Interviewer: The target is an AsnC family transcriptional regulator from Paracoccaceae.

Its sequence is: MRCVFVQFRCQPGKTYEVADAIYDREVVSELYSTSGDFDLIAKVYIPEGEDVGHFLTKRLFDIPGISRTVTTMTFRAF

The starting binder is: GKLEITFTPDNIEDHELKLIFGDIPFTIIIYFKDGEQYVRIESSRGNVIESPVDEPKENEDLSFFFKDGELTVVLYD

The predicted pose of the binder on its target:
Amino acid sequence: MRCVFVQFRCQPGKTYEVADAIYDREVVSELYSTSGDFDLIAKVYIPEGEDVGHFLTKRLFDIPGISRTVTTMTFRAF
Amino acid sequence: GKLEITFTPDNIEDHELKLIFGDIPFTIIIYFKDGEQYVRIESSRGNVIESPVDEPKENEDLSFFFKDGELTVVLYD
């Protein structure tokens, strides 16, 4: 499993709906609301051998109410 | 080495991917401008590509292509 972090900016009033949809996709281990330029941050586990971009676009990015994402790849946990 | 990352950009939302490959930071940004989808790829070494997704481009560190509804970005370290 590879771990990535995804920050989501949601359309006004849509954050709870988007968060519920993210959880229902069953690909996140942790999901938090955040302050600042983004509304949510998710810790996402991606199976080894899966393309990160393909996984995210197929599994998460089609959720209605998302306006922007920023994905940060990780390579090592300390 | 070489890293390939594939996206299925059916959405109109903006997406940004930040990563380090071969100790080099790269940023991939997929966005819309005037109803047309663009990709911008930046290497911290100074090389940049920015183009509509259906107009493939390449340089020393970066390339992309679009085939069968999928955008593939290629990074070289």

Designer: All structures and outcomes here are computed predictions, with no experimental test behind them.

Interviewer: The first candidate changes N to M at position 11, a binder loop residue that grazes target F61 and D62. What happens?

Designer: It ranks worse, so the starting design remains the template, the design each candidate is built on and compared with. The model cannot place this variant reliably, leaving the cause unclear.

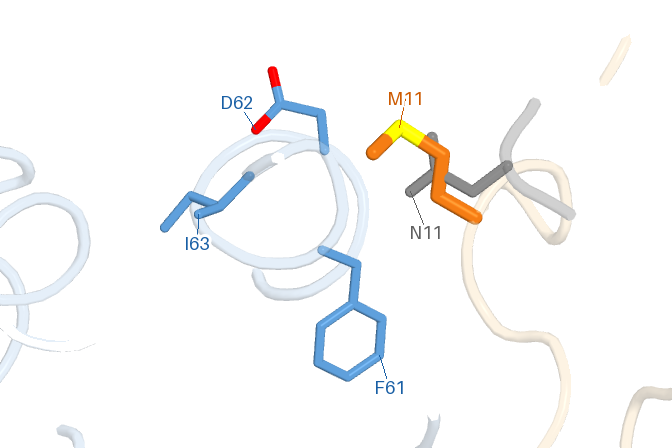
N to M at position 11, overlaid on the template's pose, with the old side chain gray, the new one orange, and target F61, D62 and I63 blue. The close-ups each come from a single predicted structure, whose polar contacts are dashed; the text counts only contacts that most of the models share.

Interviewer: What about F to S at position 7? This residue on the binder's first strand rests against target helix residues G53 and T57.

Designer: Predicted binding is greatly reduced, and no dependable pose emerges. Serine is probably too small and polar to cover the surface that glycine leaves exposed.

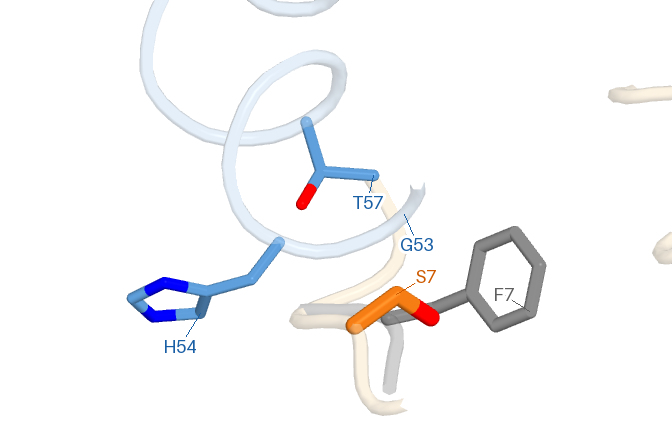
F to S at position 7, overlaid on the template's pose, near target G53, H54 and T57.

Interviewer: On the binder's second strand, E16 touches target V70 and shares backbone hydrogen bonds with T69 and T71. How does E to D at position 16 fare?

Designer: It ranks far worse, with no convincing placement. The charge is the same, so I suspect aspartate's shorter reach or poorer tendency to form strands.

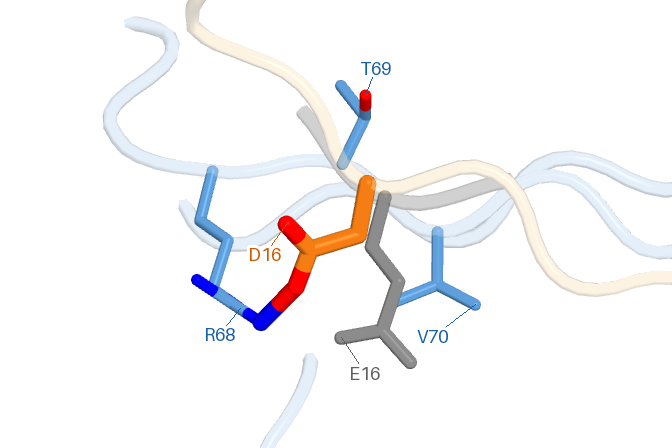
E to D at position 16, beside target R68, T69 and V70.

Interviewer: And E to F at position 16, starting from the same contacts?

Designer: By the model, it is less likely to bind, and its pose is uncertain. Phenylalanine suits strands, so glutamate's shape or polarity may matter too.

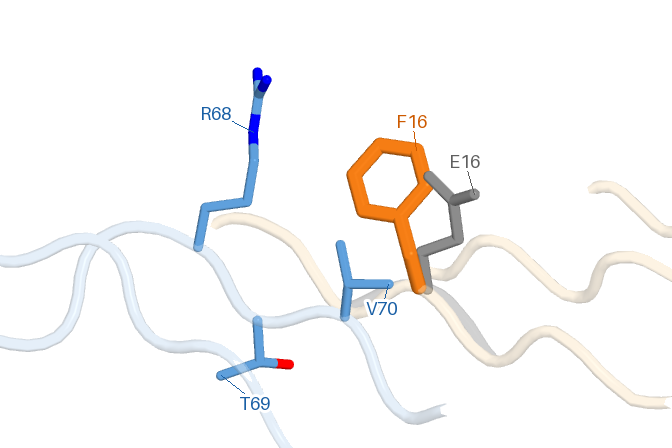
E to F at position 16, beside target R68, T69 and V70.

Interviewer: Binder loop residue T8 makes a backbone hydrogen bond to target T57. What does T to L at position 8 do?

Designer: Predicted affinity increases greatly, and this becomes the template. Leucine keeps that bond and nestles against target H54, T57 and K58, probably burying nonpolar surface along the helix. Binder N11 also gains contacts with target T57 and F61, and binder D14 forms a salt bridge with target R68.

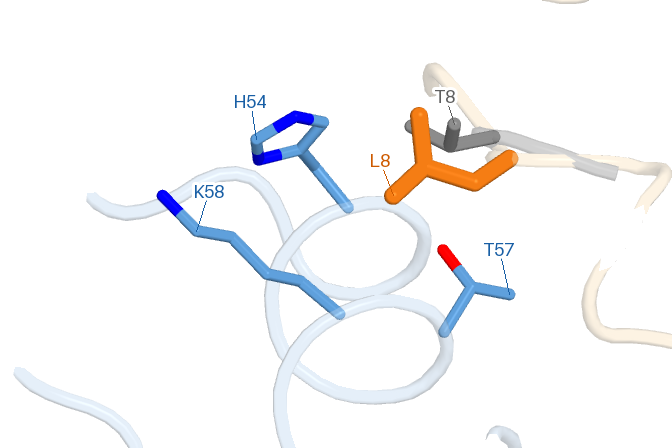
T to L at position 8, with target H54, T57 and K58.

Interviewer: Next is I to F at position 5, where the first strand lightly brushes target D51 and G53.

Designer: That ranks far worse. The ring meets target G53, but binder N11 loses its hold on target T57, F61 and D62. Although other contacts appear, the extra bulk may seat the binder less favorably.

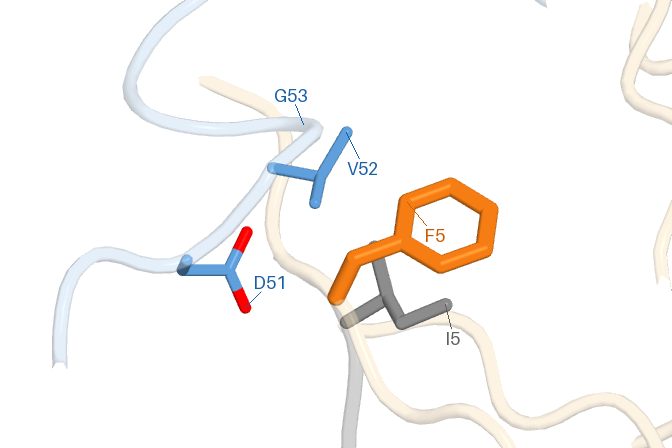
I to F at position 5, near target D51, V52 and G53.

Interviewer: Binder D14, on the second strand, has that salt bridge to target R68 and pairs with the backbone of T69. What about D to E at position 14?

Designer: Predicted binding is improved, and E14 joins L8 in the template. It keeps both interactions and adds backbone pairing with target S67. Binder I12 settles against target F61, I66 and R68, while binder T6 and N11 lose some contacts. The longer side chain may reach the arginine while letting the backbone align better.

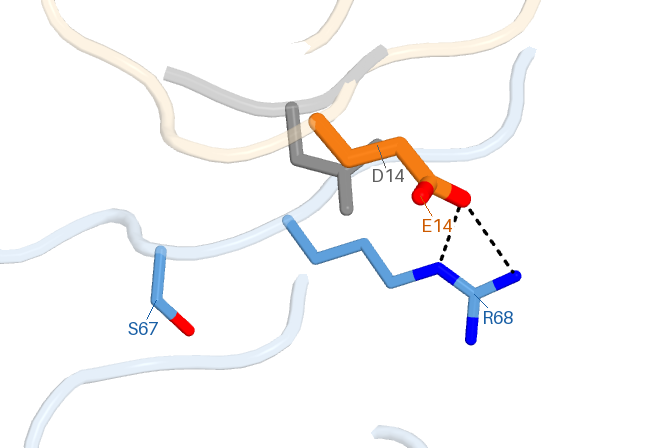
D to E at position 14, with target S67 and R68.

Interviewer: How does E to F at position 16 fare on this template, where the glutamate still engages target T69, V70 and T71?

Designer: It is predicted to be very harmful and yields no trustworthy pose. An aromatic ring again seems a poor replacement for the flexible, charged side chain.

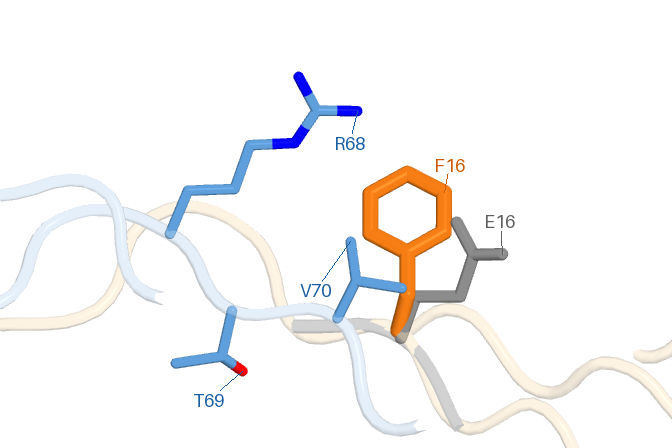
E to F at position 16, near target R68, T69 and V70.

Interviewer: Along that strand, binder K18 touches target V70 and pairs with the backbone of T71 and M73. What follows from K to H at position 18?

Designer: Predicted binding is essentially unchanged, so the template keeps lysine. Histidine loses the V70 contact but preserves the backbone bonds, which probably matter more.

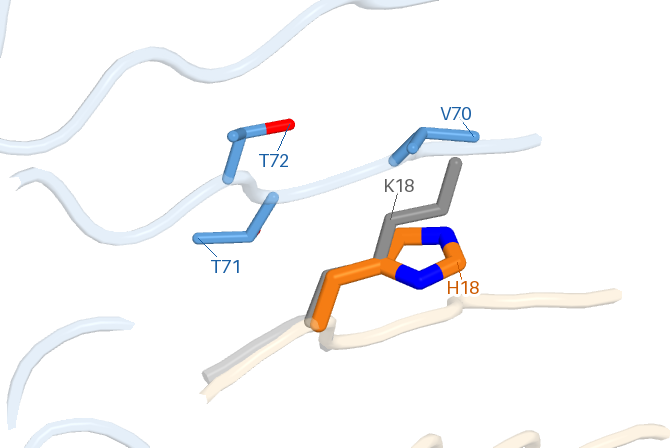
K to H at position 18, with target V70, T71 and T72.

Interviewer: And I to V at position 20, where the same strand leans on target F75?

Designer: That is predicted to be harmless, without a gain. Valine still reaches F75, so the extra carbon appears dispensable.

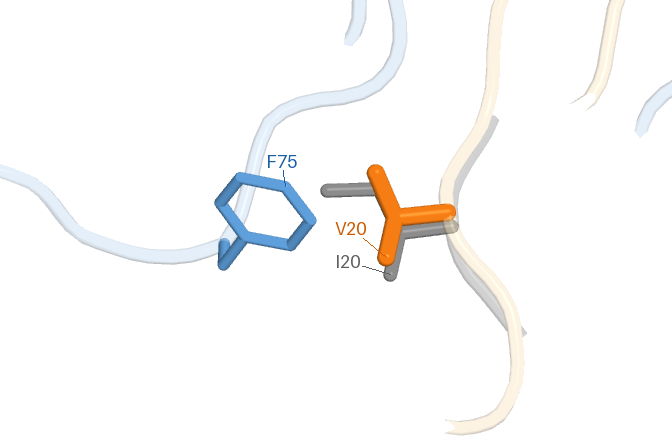
I to V at position 20, beside target F75.

Interviewer: What if that contact is made polar, with I to Q at position 20?

Designer: It ranks about the same, and isoleucine stays. Glutamine also lies against target F75, suggesting a tolerant position.

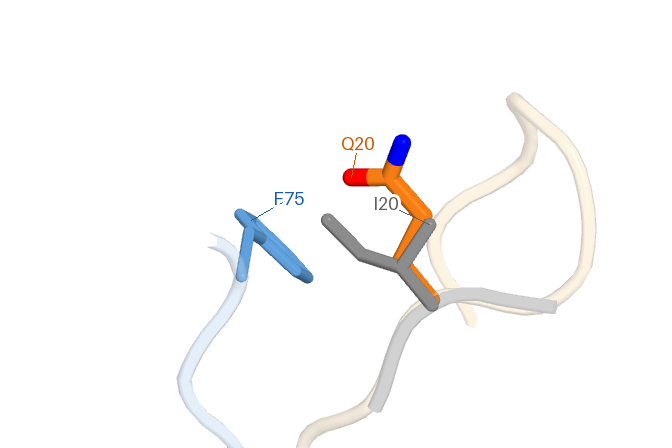
I to Q at position 20, beside target F75.

Interviewer: Binder I5 now skims target D51, V52 and G53. What about I to R at position 5?

Designer: Predicted affinity decreases sharply. Arginine gains a salt bridge with target D51 and a backbone bond with H54, but the binder shifts. Its T6 loses both backbone bonds, its F7 leaves target G53, and its E4 approaches the like-charged target D51. As with phenylalanine, a larger residue seems to disturb contacts elsewhere.

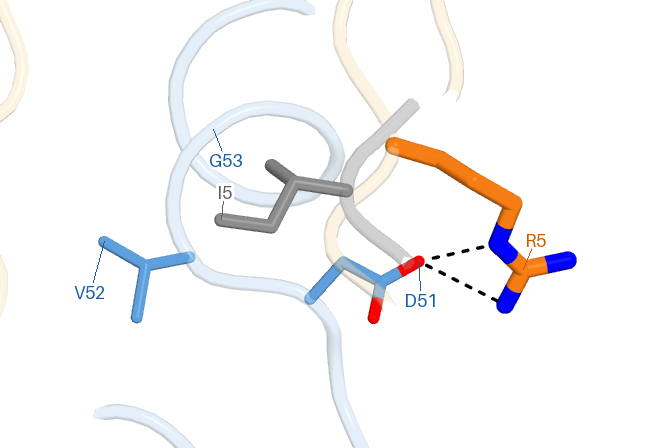
I to R at position 5, near target D51, V52 and G53.

Interviewer: Next door, the backbone of binder T6 bonds to target D51 and H54. How does T to K at position 6 rank?

Designer: About level with the template, which stays. Both bonds persist, presumably because they need no particular side chain, though binder L8 loses its packing against target T57.

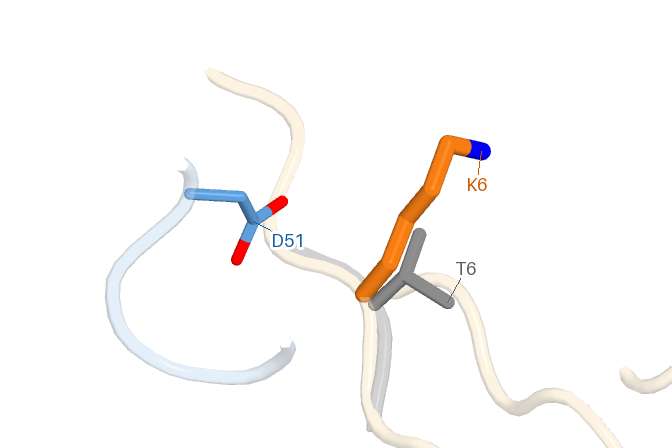
T to K at position 6, beside target D51.

Interviewer: Then comes L to A at position 19, a second-strand residue lying against target M73.

Designer: Predicted binding hardly changes, and leucine is retained. Alanine only grazes M73, so this contact apparently contributes little.

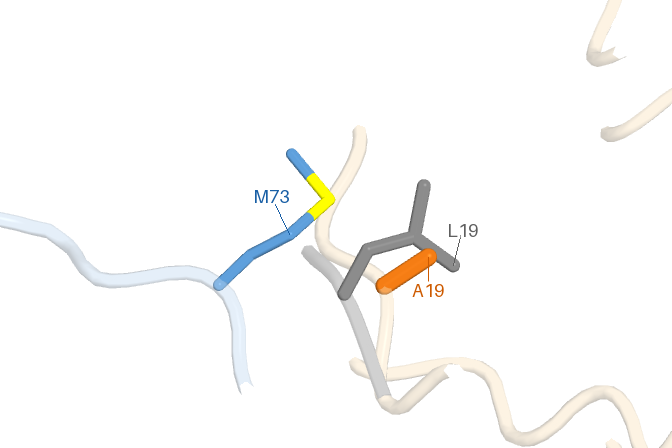
L to A at position 19, beside target M73.

Interviewer: What about L to N at position 8, where leucine covers target H54, T57 and K58?

Designer: The model makes it much less likely to bind. Asparagine keeps the backbone bond to T57 but loses the packing, which suggests that leucine's value lies in its nonpolar surface.

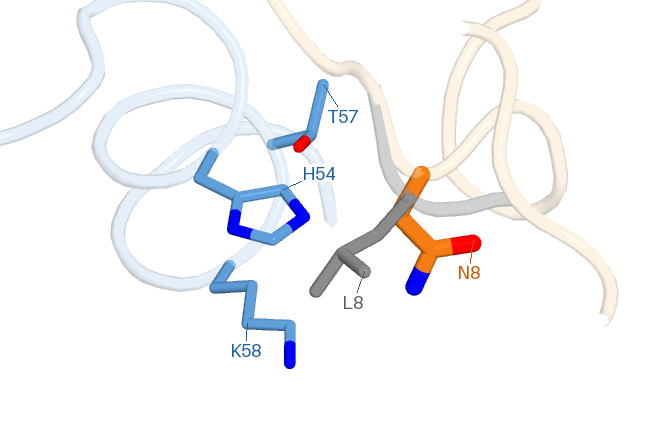
L to N at position 8, with target H54, T57 and K58.

Interviewer: Binder loop residue D10 has only glancing contact with target T57 and F61. What does D to T at position 10 do?

Designer: This substitution is predicted to be helpful and enters the template. Threonine sits against target T57, although binder H15 loses contact with target T69. The closer fit, or the removal of a charge near the interface, may explain it.

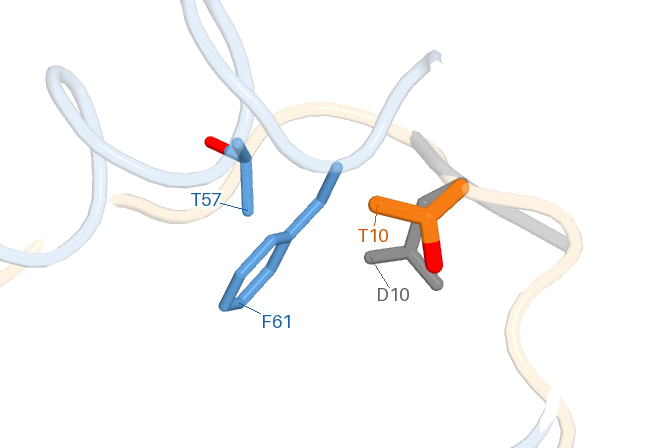
D to T at position 10, with target T57 and F61.

Interviewer: And H to N at position 15, where the second strand meets target F61?

Designer: The ranking scarcely moves, so histidine stays. Asparagine keeps that contact and adds a hydrogen bond to target T69, perhaps merely replacing one made with water.

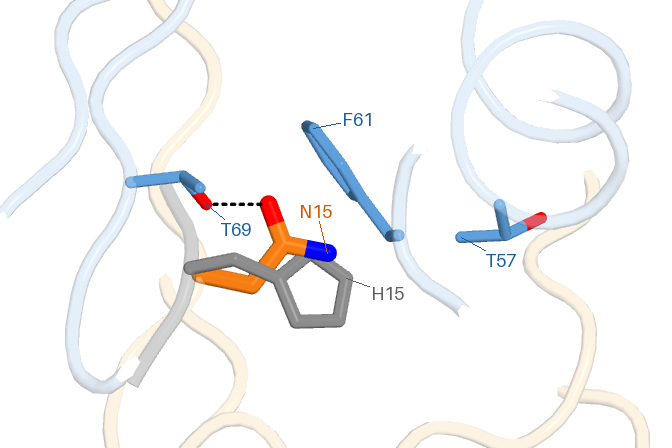
H to N at position 15, near target T57, F61 and T69.

Interviewer: Binder K18 now makes only its backbone bonds with target T71 and M73. How does K to H at position 18 do here?

Designer: It is again predicted to be harmless, and is not carried forward. Both bonds survive, consistent with a mainly backbone role.

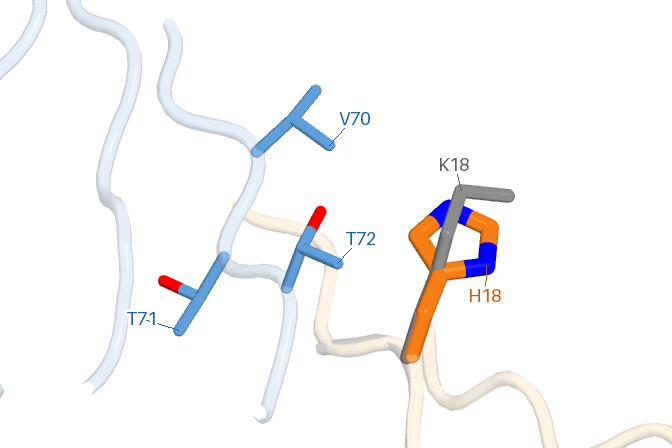
K to H at position 18, near target V70, T71 and T72.

Interviewer: Consider L to P at position 8. Leucine contacts target H54, T57 and K58, with a backbone bond to T57.

Designer: Predicted binding is reduced. Proline touches all three but loses the bond, probably because it has no backbone NH to donate. Binder F7 and T10 also lose their packing against target T57.

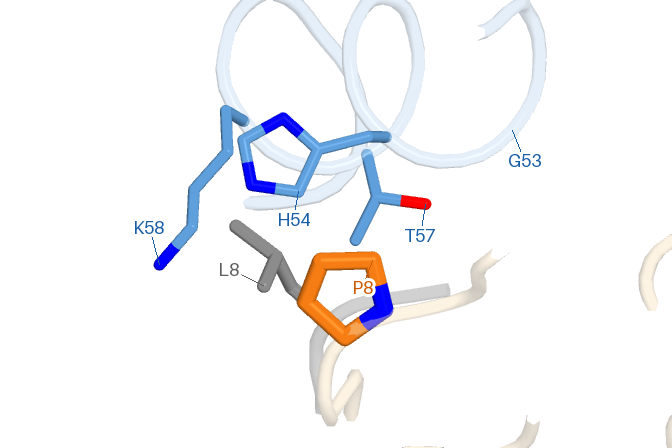
L to P at position 8, with target G53, H54, T57 and K58.

Interviewer: Which design ranks best overall?

Designer: The one combining T to L at position 8, D to T at position 10 and D to E at position 14. It ranks far better than the start, with a confidently predicted interface.

Its sequence is: GKLEITFLPTNIEEHELKLIFGDIPFTIIIYFKDGEQYVRIESSRGNVIESPVDEPKENEDLSFFFKDGELTVVLYD

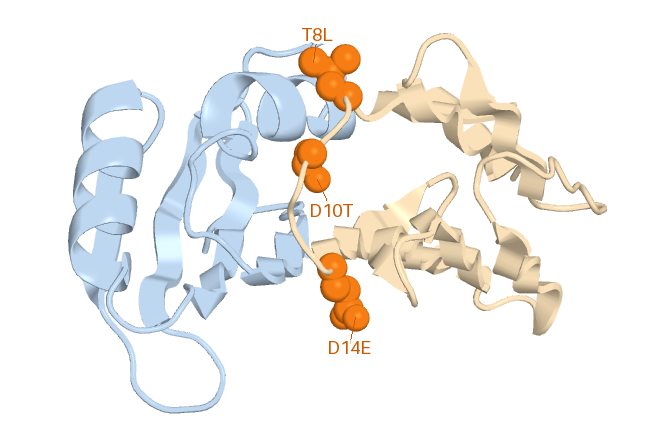
The final complex, with the target pale blue, the binder pale orange and the side chains that differ from the start as orange spheres.

Interviewer: So what does this target want from a binder?

Designer: The predictions favor a strand that pairs with the target's backbone from S67 to M73, chiefly through binder positions 14, 16 and 18. Glutamate is preferred at 14, beside target R68, and at 16, against target V70.

They also favor covering the target helix from G53 to K58, with an aromatic ring at binder position 7, a nonpolar side chain with a free backbone NH at 8, and threonine over aspartate at 10. Binder positions 6, 15, 18, 19 and 20 tolerate the substitutions tried.

The predictions argue against serine at 7, small polar residues or proline at 8, aspartate or phenylalanine at 16, and larger residues at 5, even one that offers a salt bridge.